Substitutions in a nanobody against a Streptomyces helix-turn-helix protein

The target was a helix-turn-helix domain-containing protein from Streptomyces.

Target sequence: MSTRTYRLEDPGLLRRLMQRTGDGRAVSIRGLAEATGVHHSTIGHLLTGQQETASEDLAQAIADRVGVDLAILWIQDGRTARSLRRLVMTA

Starting nanobody, numbered sequentially along the chain: QVQLQESGGGLVQAGESLRLSCAASGGTFSVNSMGWFRQAPGKEREFVASIILSSGSTYAMDFVKGRFTISRDNSKNTLYLQMNSLKPEDTAVYYCAASLDDEPTTEEWYYFYWGQGTQVTVSS

The two are predicted to dock like this:
Amino acid sequence: MSTRTYRLEDPGLLRRLMQRTGDGRAVSIRGLAEATGVHHSTIGHLLTGQQETASEDLAQAIADRVGVDLAILWIQDGRTARSLRRLVMTA
Amino acid sequence: QVQLQESGGGLVQAGESLRLSCAASGGTFSVNSMGWFRQAPGKEREFVASIILSSGSTYAMDFVKGRFTISRDNSKNTLYLQMNSLKPEDTAVYYCAASLDDEPTTEEWYYFYWGQGTQVTVSS
Repeated sequence: MSTRTYRLEDPGLLRRLMQRTGDGRAVSIRGLAEATGVHHSTIGHLLTGQQETASEDLAQAIADRVGVDLAILWIQDGRTARSLRRLVMTA
Repeated sequence: QVQLQESGGGLVQAGESLRLSCAASGGTFSVNSMGWFRQAPGKEREFVASIILSSGSTYAMDFVKGRFTISRDNSKNTLYLQMNSLKPEDTAVYYCAASLDDEPTTEEWYYFYWGQGTQVTVSS
């Protein structure tokens, strides 16, 4: 079991990527849930912001299915202040 | 990209009927279900009714049971909501919405495409 968690900083970006993935095809909420091995309500809660974090495995699977690098969608939770400062300044 | 445009809203008196329309355009090929939501002043937006495009199956909330009918024109990309026996509590902005999933759901997060809304006002 992964001990790392990742934070989904922009649920709207995930929604837009689901509408048009890296190969140009859409993926539904149930389609993403099936591809990532979670219940569709988990995907729904990530999209609403009710769930802010995911395991490393889930975060990577979501990124893979929508066709982006992990770091496009996710920030590792609990990173050092130096790492967080860099991400904030580049955003 | 899918675009939705509602029409047919207006002011009516209690007991009257109104038909809302929603025109869908812009590459609707991934859309598998459509529905209607409404939002009364000071309230959260709530699900009204939906239709699964492949089967034609429809679903509606109990508060509109027997009064509202959702349908579509198969030869046109148009969704309808026939609203009969209107009550003042039906006053709201009505939104057309579309989903990539073809399962019935009342949850807004299933619907990725939304119209601008059309106002329905029912006076007593």

All structures and changes in binding described here came from computation, not experiment.

The first trial, Y111F/F112S in CDR3, made predicted binding much weaker. The binder's Y111 had only grazed target R15, but F112 had lain against target R15, M18, Q19, I29 and L47. The variant could not be placed reliably. Serine is too small and polar to cover that largely hydrophobic patch, so F112S was the likelier cause.

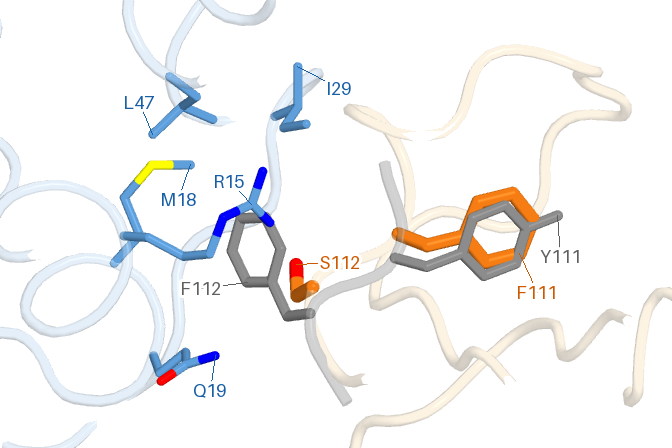
Y111F/F112S beside target R15, M18, Q19, I29 and L47, with old side chains in gray, new ones in orange and target residues in blue. Here and below, any dashes link polar atoms that lie close in one sampled model; some don't hold up in repeat predictions, and the text doesn't count them.

With L100K/Y113H, also in CDR3, the nanobody was predicted to bind far more weakly. L100 had rested on target loop residues A26 and S28, and Y113 on target Q19. No dependable complex emerged. A positive charge near this arginine-bearing surface could have hurt, as could the smaller, more polar ring.

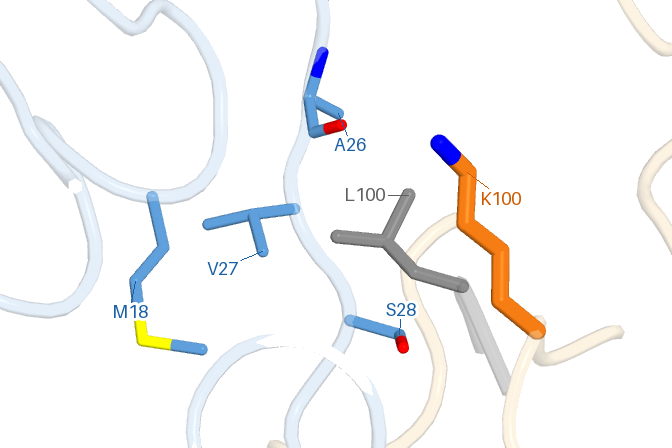
L100K with target M18, A26, V27 and S28.

D101Q/Y113M was expected to be a much weaker binder. The binder's D101 had nestled against target S28, I29 and R30, hydrogen bonding to S28 and to the backbone of the other two. Backbone NH groups at the start of a helix suit a short, negative side chain, whereas glutamine is longer and neutral. Methionine also removed the ring beside target Q19, and the variant's position was uncertain.

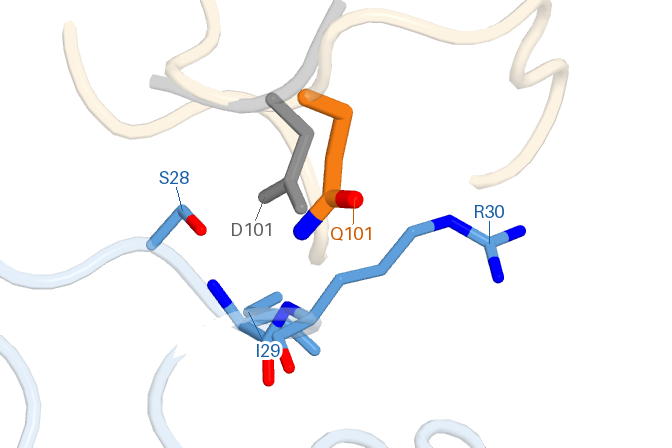
D101Q laid onto the earlier design's pose, with target S28, I29 and R30.

Predicted binding also fell sharply for L100Y/D101L, which had no reliable pose. Leucine resembles aspartate in shape but cannot make its hydrogen bonds to target S28, I29 and R30. The bulkier tyrosine may additionally have crowded the target loop at A26 and S28.

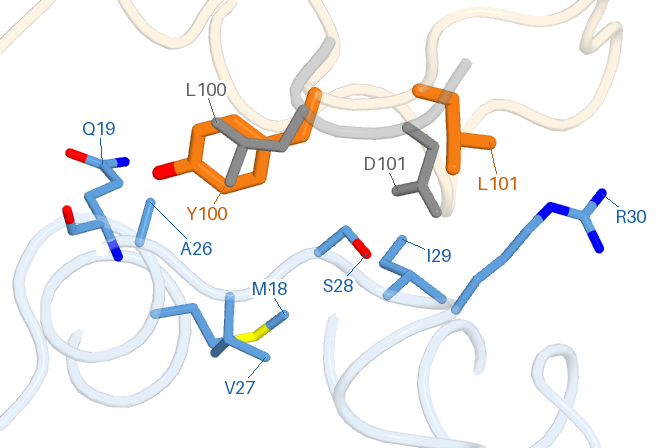
L100Y/D101L with target Q19 and A26 through R30.

The CDR3 pair E103S/W109Y gave stronger predicted binding. The binder's E103 had leaned on target R30 without a salt bridge, and the shorter serine formed a hydrogen bond to it. Y109 kept the tryptophan's packing against target I29, G44 and T48, suggesting that a single ring could cover the helix surface left open by the glycine. Either substitution could have supplied the gain, and this variant became the parent sequence.

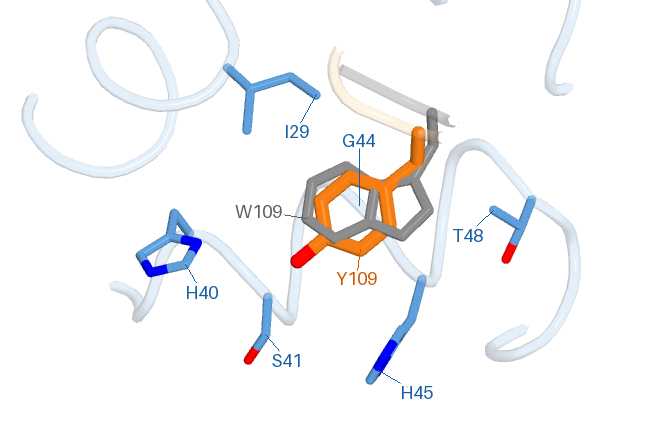
W109Y with target I29, H40, G44, H45 and T48.

Against that parent, D101V/F112Y was predicted to bind much more weakly. Valine could not replace the aspartate's hydrogen bonds, while tyrosine added a hydroxyl to the ring that had sat among target M18, I29 and L47. Burying that hydroxyl might be costly, but no trustworthy structure was available to show it.

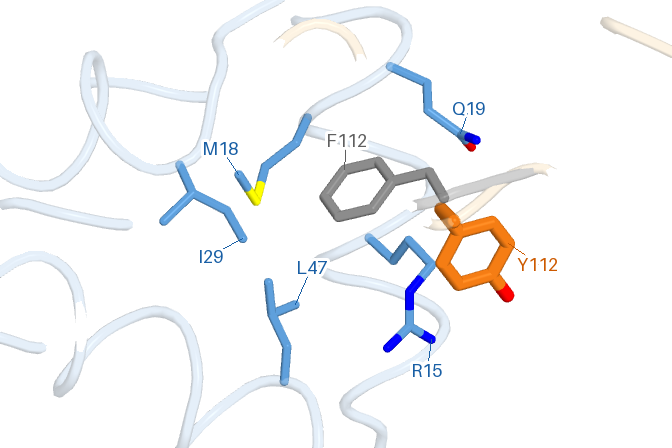
F112Y laid onto the earlier design's pose, with target R15, M18, Q19, I29 and L47.

Y109G/Y110D brought a large drop in predicted binding. Besides stripping the ring from target I29, G44 and T48, it removed CDR3's Y110, which had packed against target I29, R30 and H40 and hydrogen bonded to the latter two. The variant found no convincing pose, plausibly because glycine and aspartate offered so little surface in place of two rings.

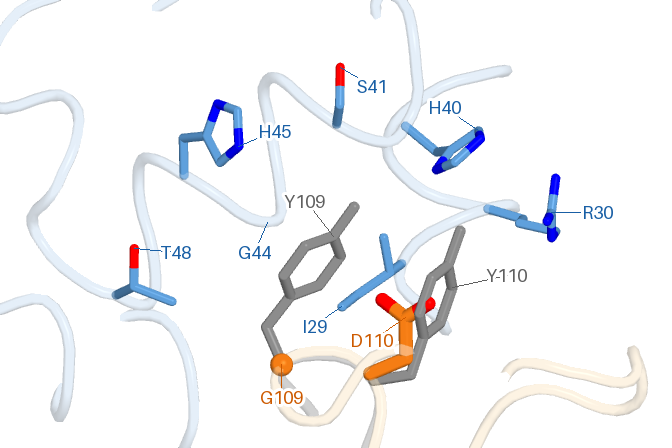
Y109G/Y110D laid onto the earlier design's pose, with target I29, R30, H40, G44 and T48.

A much weaker binder was also expected from D101Y/Y113Q, and its placement was unreliable. Tyrosine was probably too large to take over the aspartate's bonds at target S28 through R30. The parent's Y113 had both packed on and hydrogen bonded to target Q19, and glutamine, though able to hydrogen bond, lacks a broad ring face.

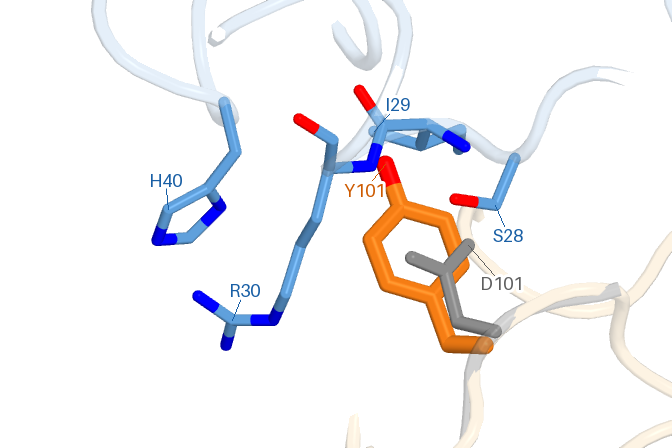
D101Y laid onto the earlier design's pose, with target S28, I29, R30 and H40.

S33G/T105S was predicted to bind more tightly. Neither binder position, 33 in CDR1 or 105 in CDR3, touched the target consistently before or after, so the contacts did not explain the result. Smaller side chains may have let the loops settle differently. Both substitutions joined the parent sequence.

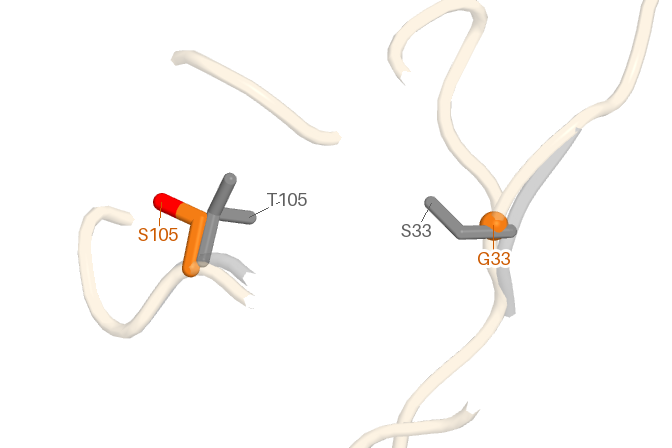
S33G/T105S, with no target residue close enough to be drawn.

For D101L/Y110W, predicted binding was far weaker, and no credible complex was found. Leucine again removed the hydrogen bonds at target S28 through R30. Tryptophan kept binder position 110 aromatic, but it is larger and lacks the hydroxyl that likely helped tyrosine engage target R30 and H40. The pairing left its own effect unknown.

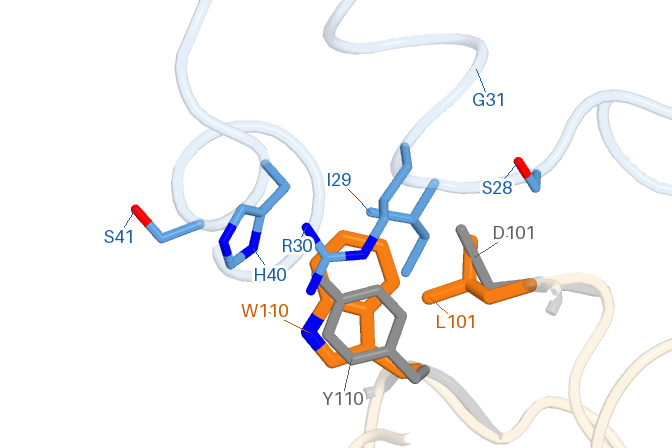
D101L/Y110W laid onto the earlier design's pose, with target S28, I29, R30 and H40.

S103G/Y113F was expected to be a stronger binder. Glycine gave up the serine's hydrogen bond and hardly touched target R30, yet three other binder residues gained bonds to that arginine: D101 a salt bridge, P104 a backbone hydrogen bond and S105 a hydrogen bond. Glycine's flexibility may have let CDR3 close around it, although the substitutions were not tested separately. F113 still packed on target Q19 without a hydroxyl, while the binder's Y109 lost contact with target T48. This became the parent sequence.

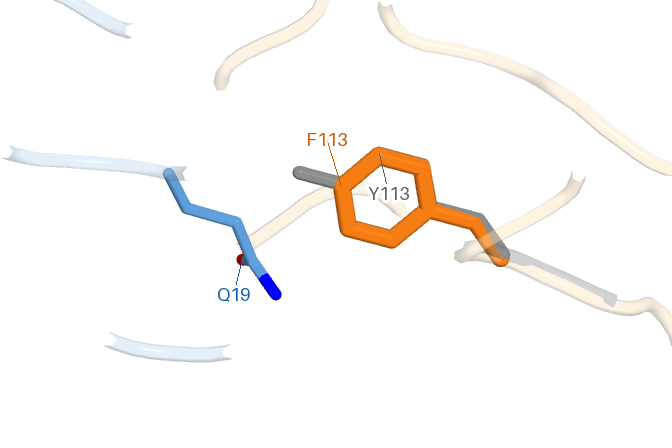
Y113F with target Q19.

S30T/L100A weakened predicted binding considerably. The binder's S30 in CDR1 had only brushed target A26, and threonine made no lasting contact. L100 by now packed on target Q19 and S28, but alanine reached only S28, and the binder's Y109 also lost its packing on target H45. The shortened side chain at 100 seemed the likelier cause.

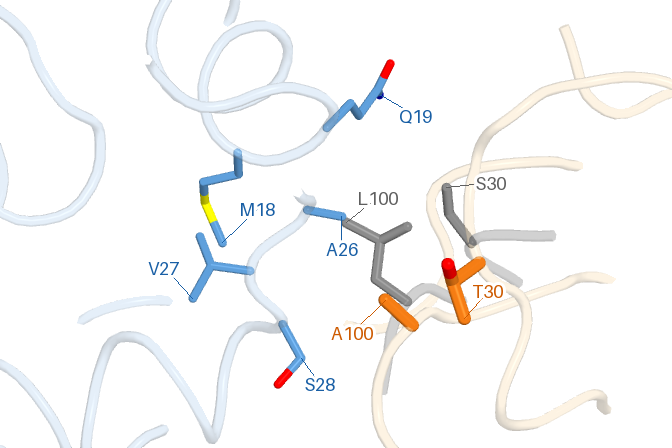
S30T/L100A with target M18, Q19, A26, V27 and S28.

With Y109W/Y110Q, the nanobody was predicted to bind much more weakly and could not be positioned with confidence. The parent's Y109 had packed on target I29, G44 and H45 and hydrogen bonded to H40, a bond tryptophan might not reproduce. Still, tryptophan had fitted there in the starting design, which pointed more toward the loss of the Y110 ring from target I29, R30 and H40.

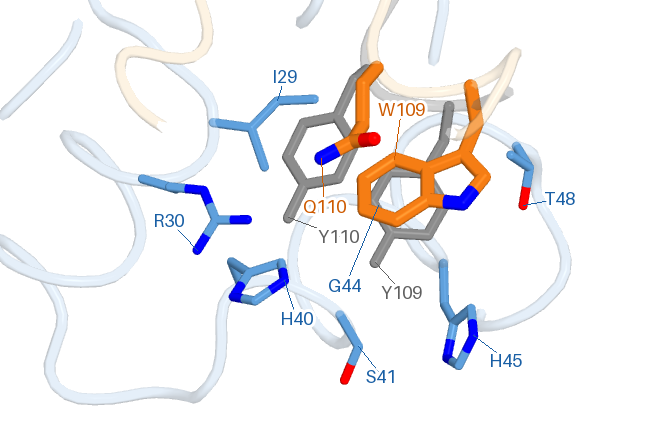
Y109W/Y110Q with target I29, R30, H40, G44 and H45.

Predicted binding was weaker for S30R/G103N. The binder's new CDR1 arginine reached target Q19, and N103 made a backbone hydrogen bond to target R30. However, the binder's D101 lost its salt bridge and packing with target R30, and P104 lost its backbone bond. The new contacts apparently did not make up for the disturbed arrangement, which may have depended on glycine at 103.

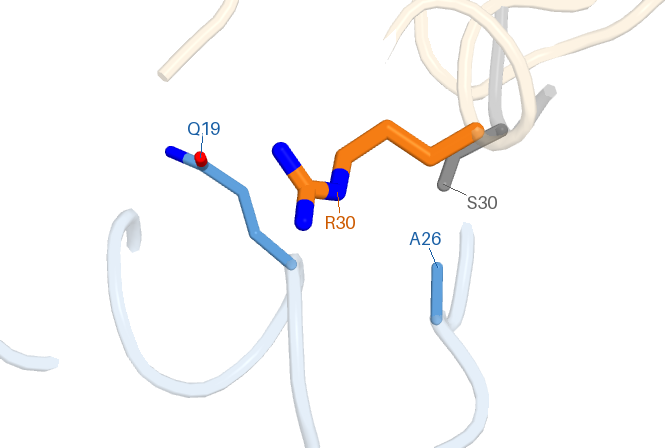
Binder S30R with target Q19 and A26.

S105W/Y109Q was expected to be a far weaker binder. A large indole replaced the small serine that had hydrogen bonded to target R30, and glutamine replaced the ring lying on target I29, G44 and H45. With no reliable pose, crowding at one site could not be distinguished from lost packing at the other.

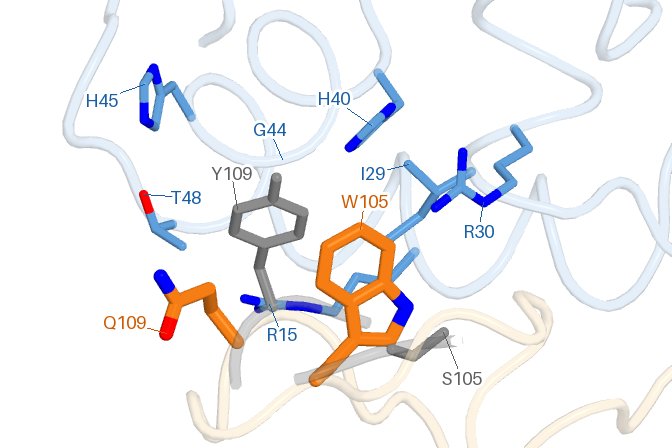
S105W/Y109Q with target I29, R30, H40, G44 and H45.

S105W/Y109S likewise made predicted binding much weaker, again with uncertain placement. Serine retained a hydroxyl at binder position 109 but was probably too short to reach target H40 or cover G44 and H45. Since this trial shared S105W with the previous one, the tryptophan could also have accounted for both results.

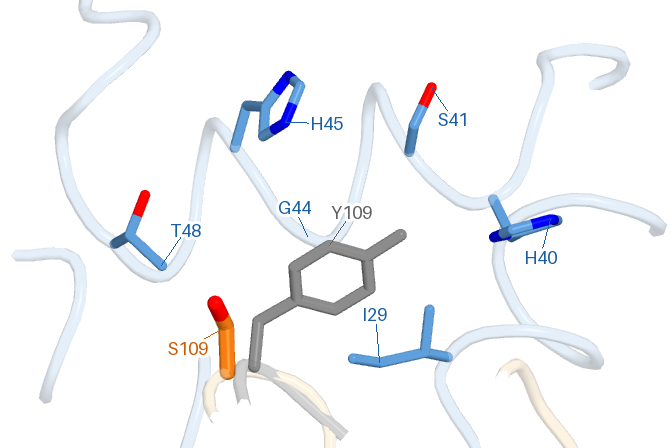
Y109S laid onto the earlier design's pose, with target I29, H40, G44 and H45.

Y110E/F113Y was predicted to bind far more weakly. The binder's E110 formed a salt bridge with target R30 and still touched I29, but lost the tyrosine's packing on R30 and all contact with H40. Binder S105 lost its bond to target R30, and Y109 slipped from target H40 and H45 toward T48. Y113 added a hydrogen bond to target Q19. Because earlier parents had carried Y113, the glutamate was the likelier problem: a complementary charge seemingly could not replace the ring.

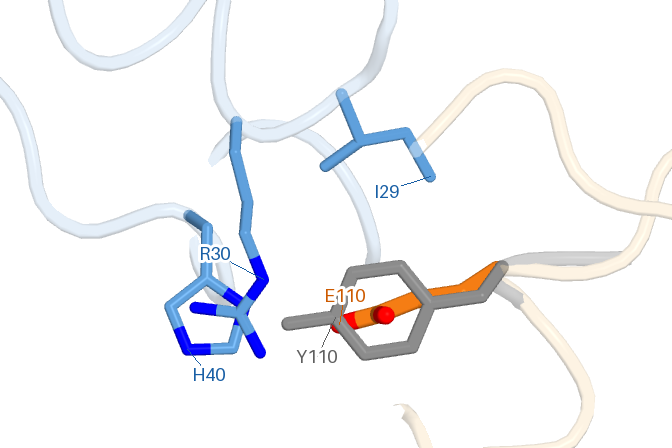
Y110E with target I29, R30 and H40.

The best design overall was therefore the parent sequence established by S103G/Y113F. It differed from the start by S33G/E103G/T105S/W109Y/Y113F, had a confidently modelled interface, and was predicted to bind much more tightly.

Final sequence: QVQLQESGGGLVQAGESLRLSCAASGGTFSVNGMGWFRQAPGKEREFVASIILSSGSTYAMDFVKGRFTISRDNSKNTLYLQMNSLKPEDTAVYYCAASLDDGPSTEEYYYFFWGQGTQVTVSS

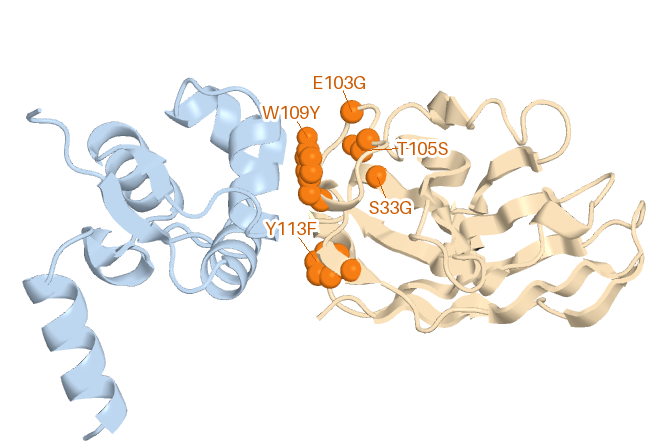
The final complex, with the target in pale blue, the binder in pale orange and side chains that differ from the start as orange spheres.

For this target, the predictions favored an interface carried by CDR3 and centered on target I29 and R30. They favored aspartate at binder position 101, bonding to target S28, the I29 and R30 backbone and the R30 side chain. Nearby, small residues at binder positions 103 and 105 accompanied the best arrangement, in which the P104 backbone and S105 also bonded to target R30.

Around that polar center, the predictions favored binder tyrosines at 109 and 110 to cover target I29, R30, G44 and H45 and bond to H40, phenylalanine at 112 for the patch around target M18, I29 and L47, leucine at 100 against target Q19 and S28, and a six-membered aromatic ring at 113 against target Q19. Since every trial changed two positions, these individual preferences remain inferences. The predictions argued against replacing D101, shrinking L100, adding bulk at 105, or trading the binder's contacting rings for small or charged side chains, even for a new salt bridge.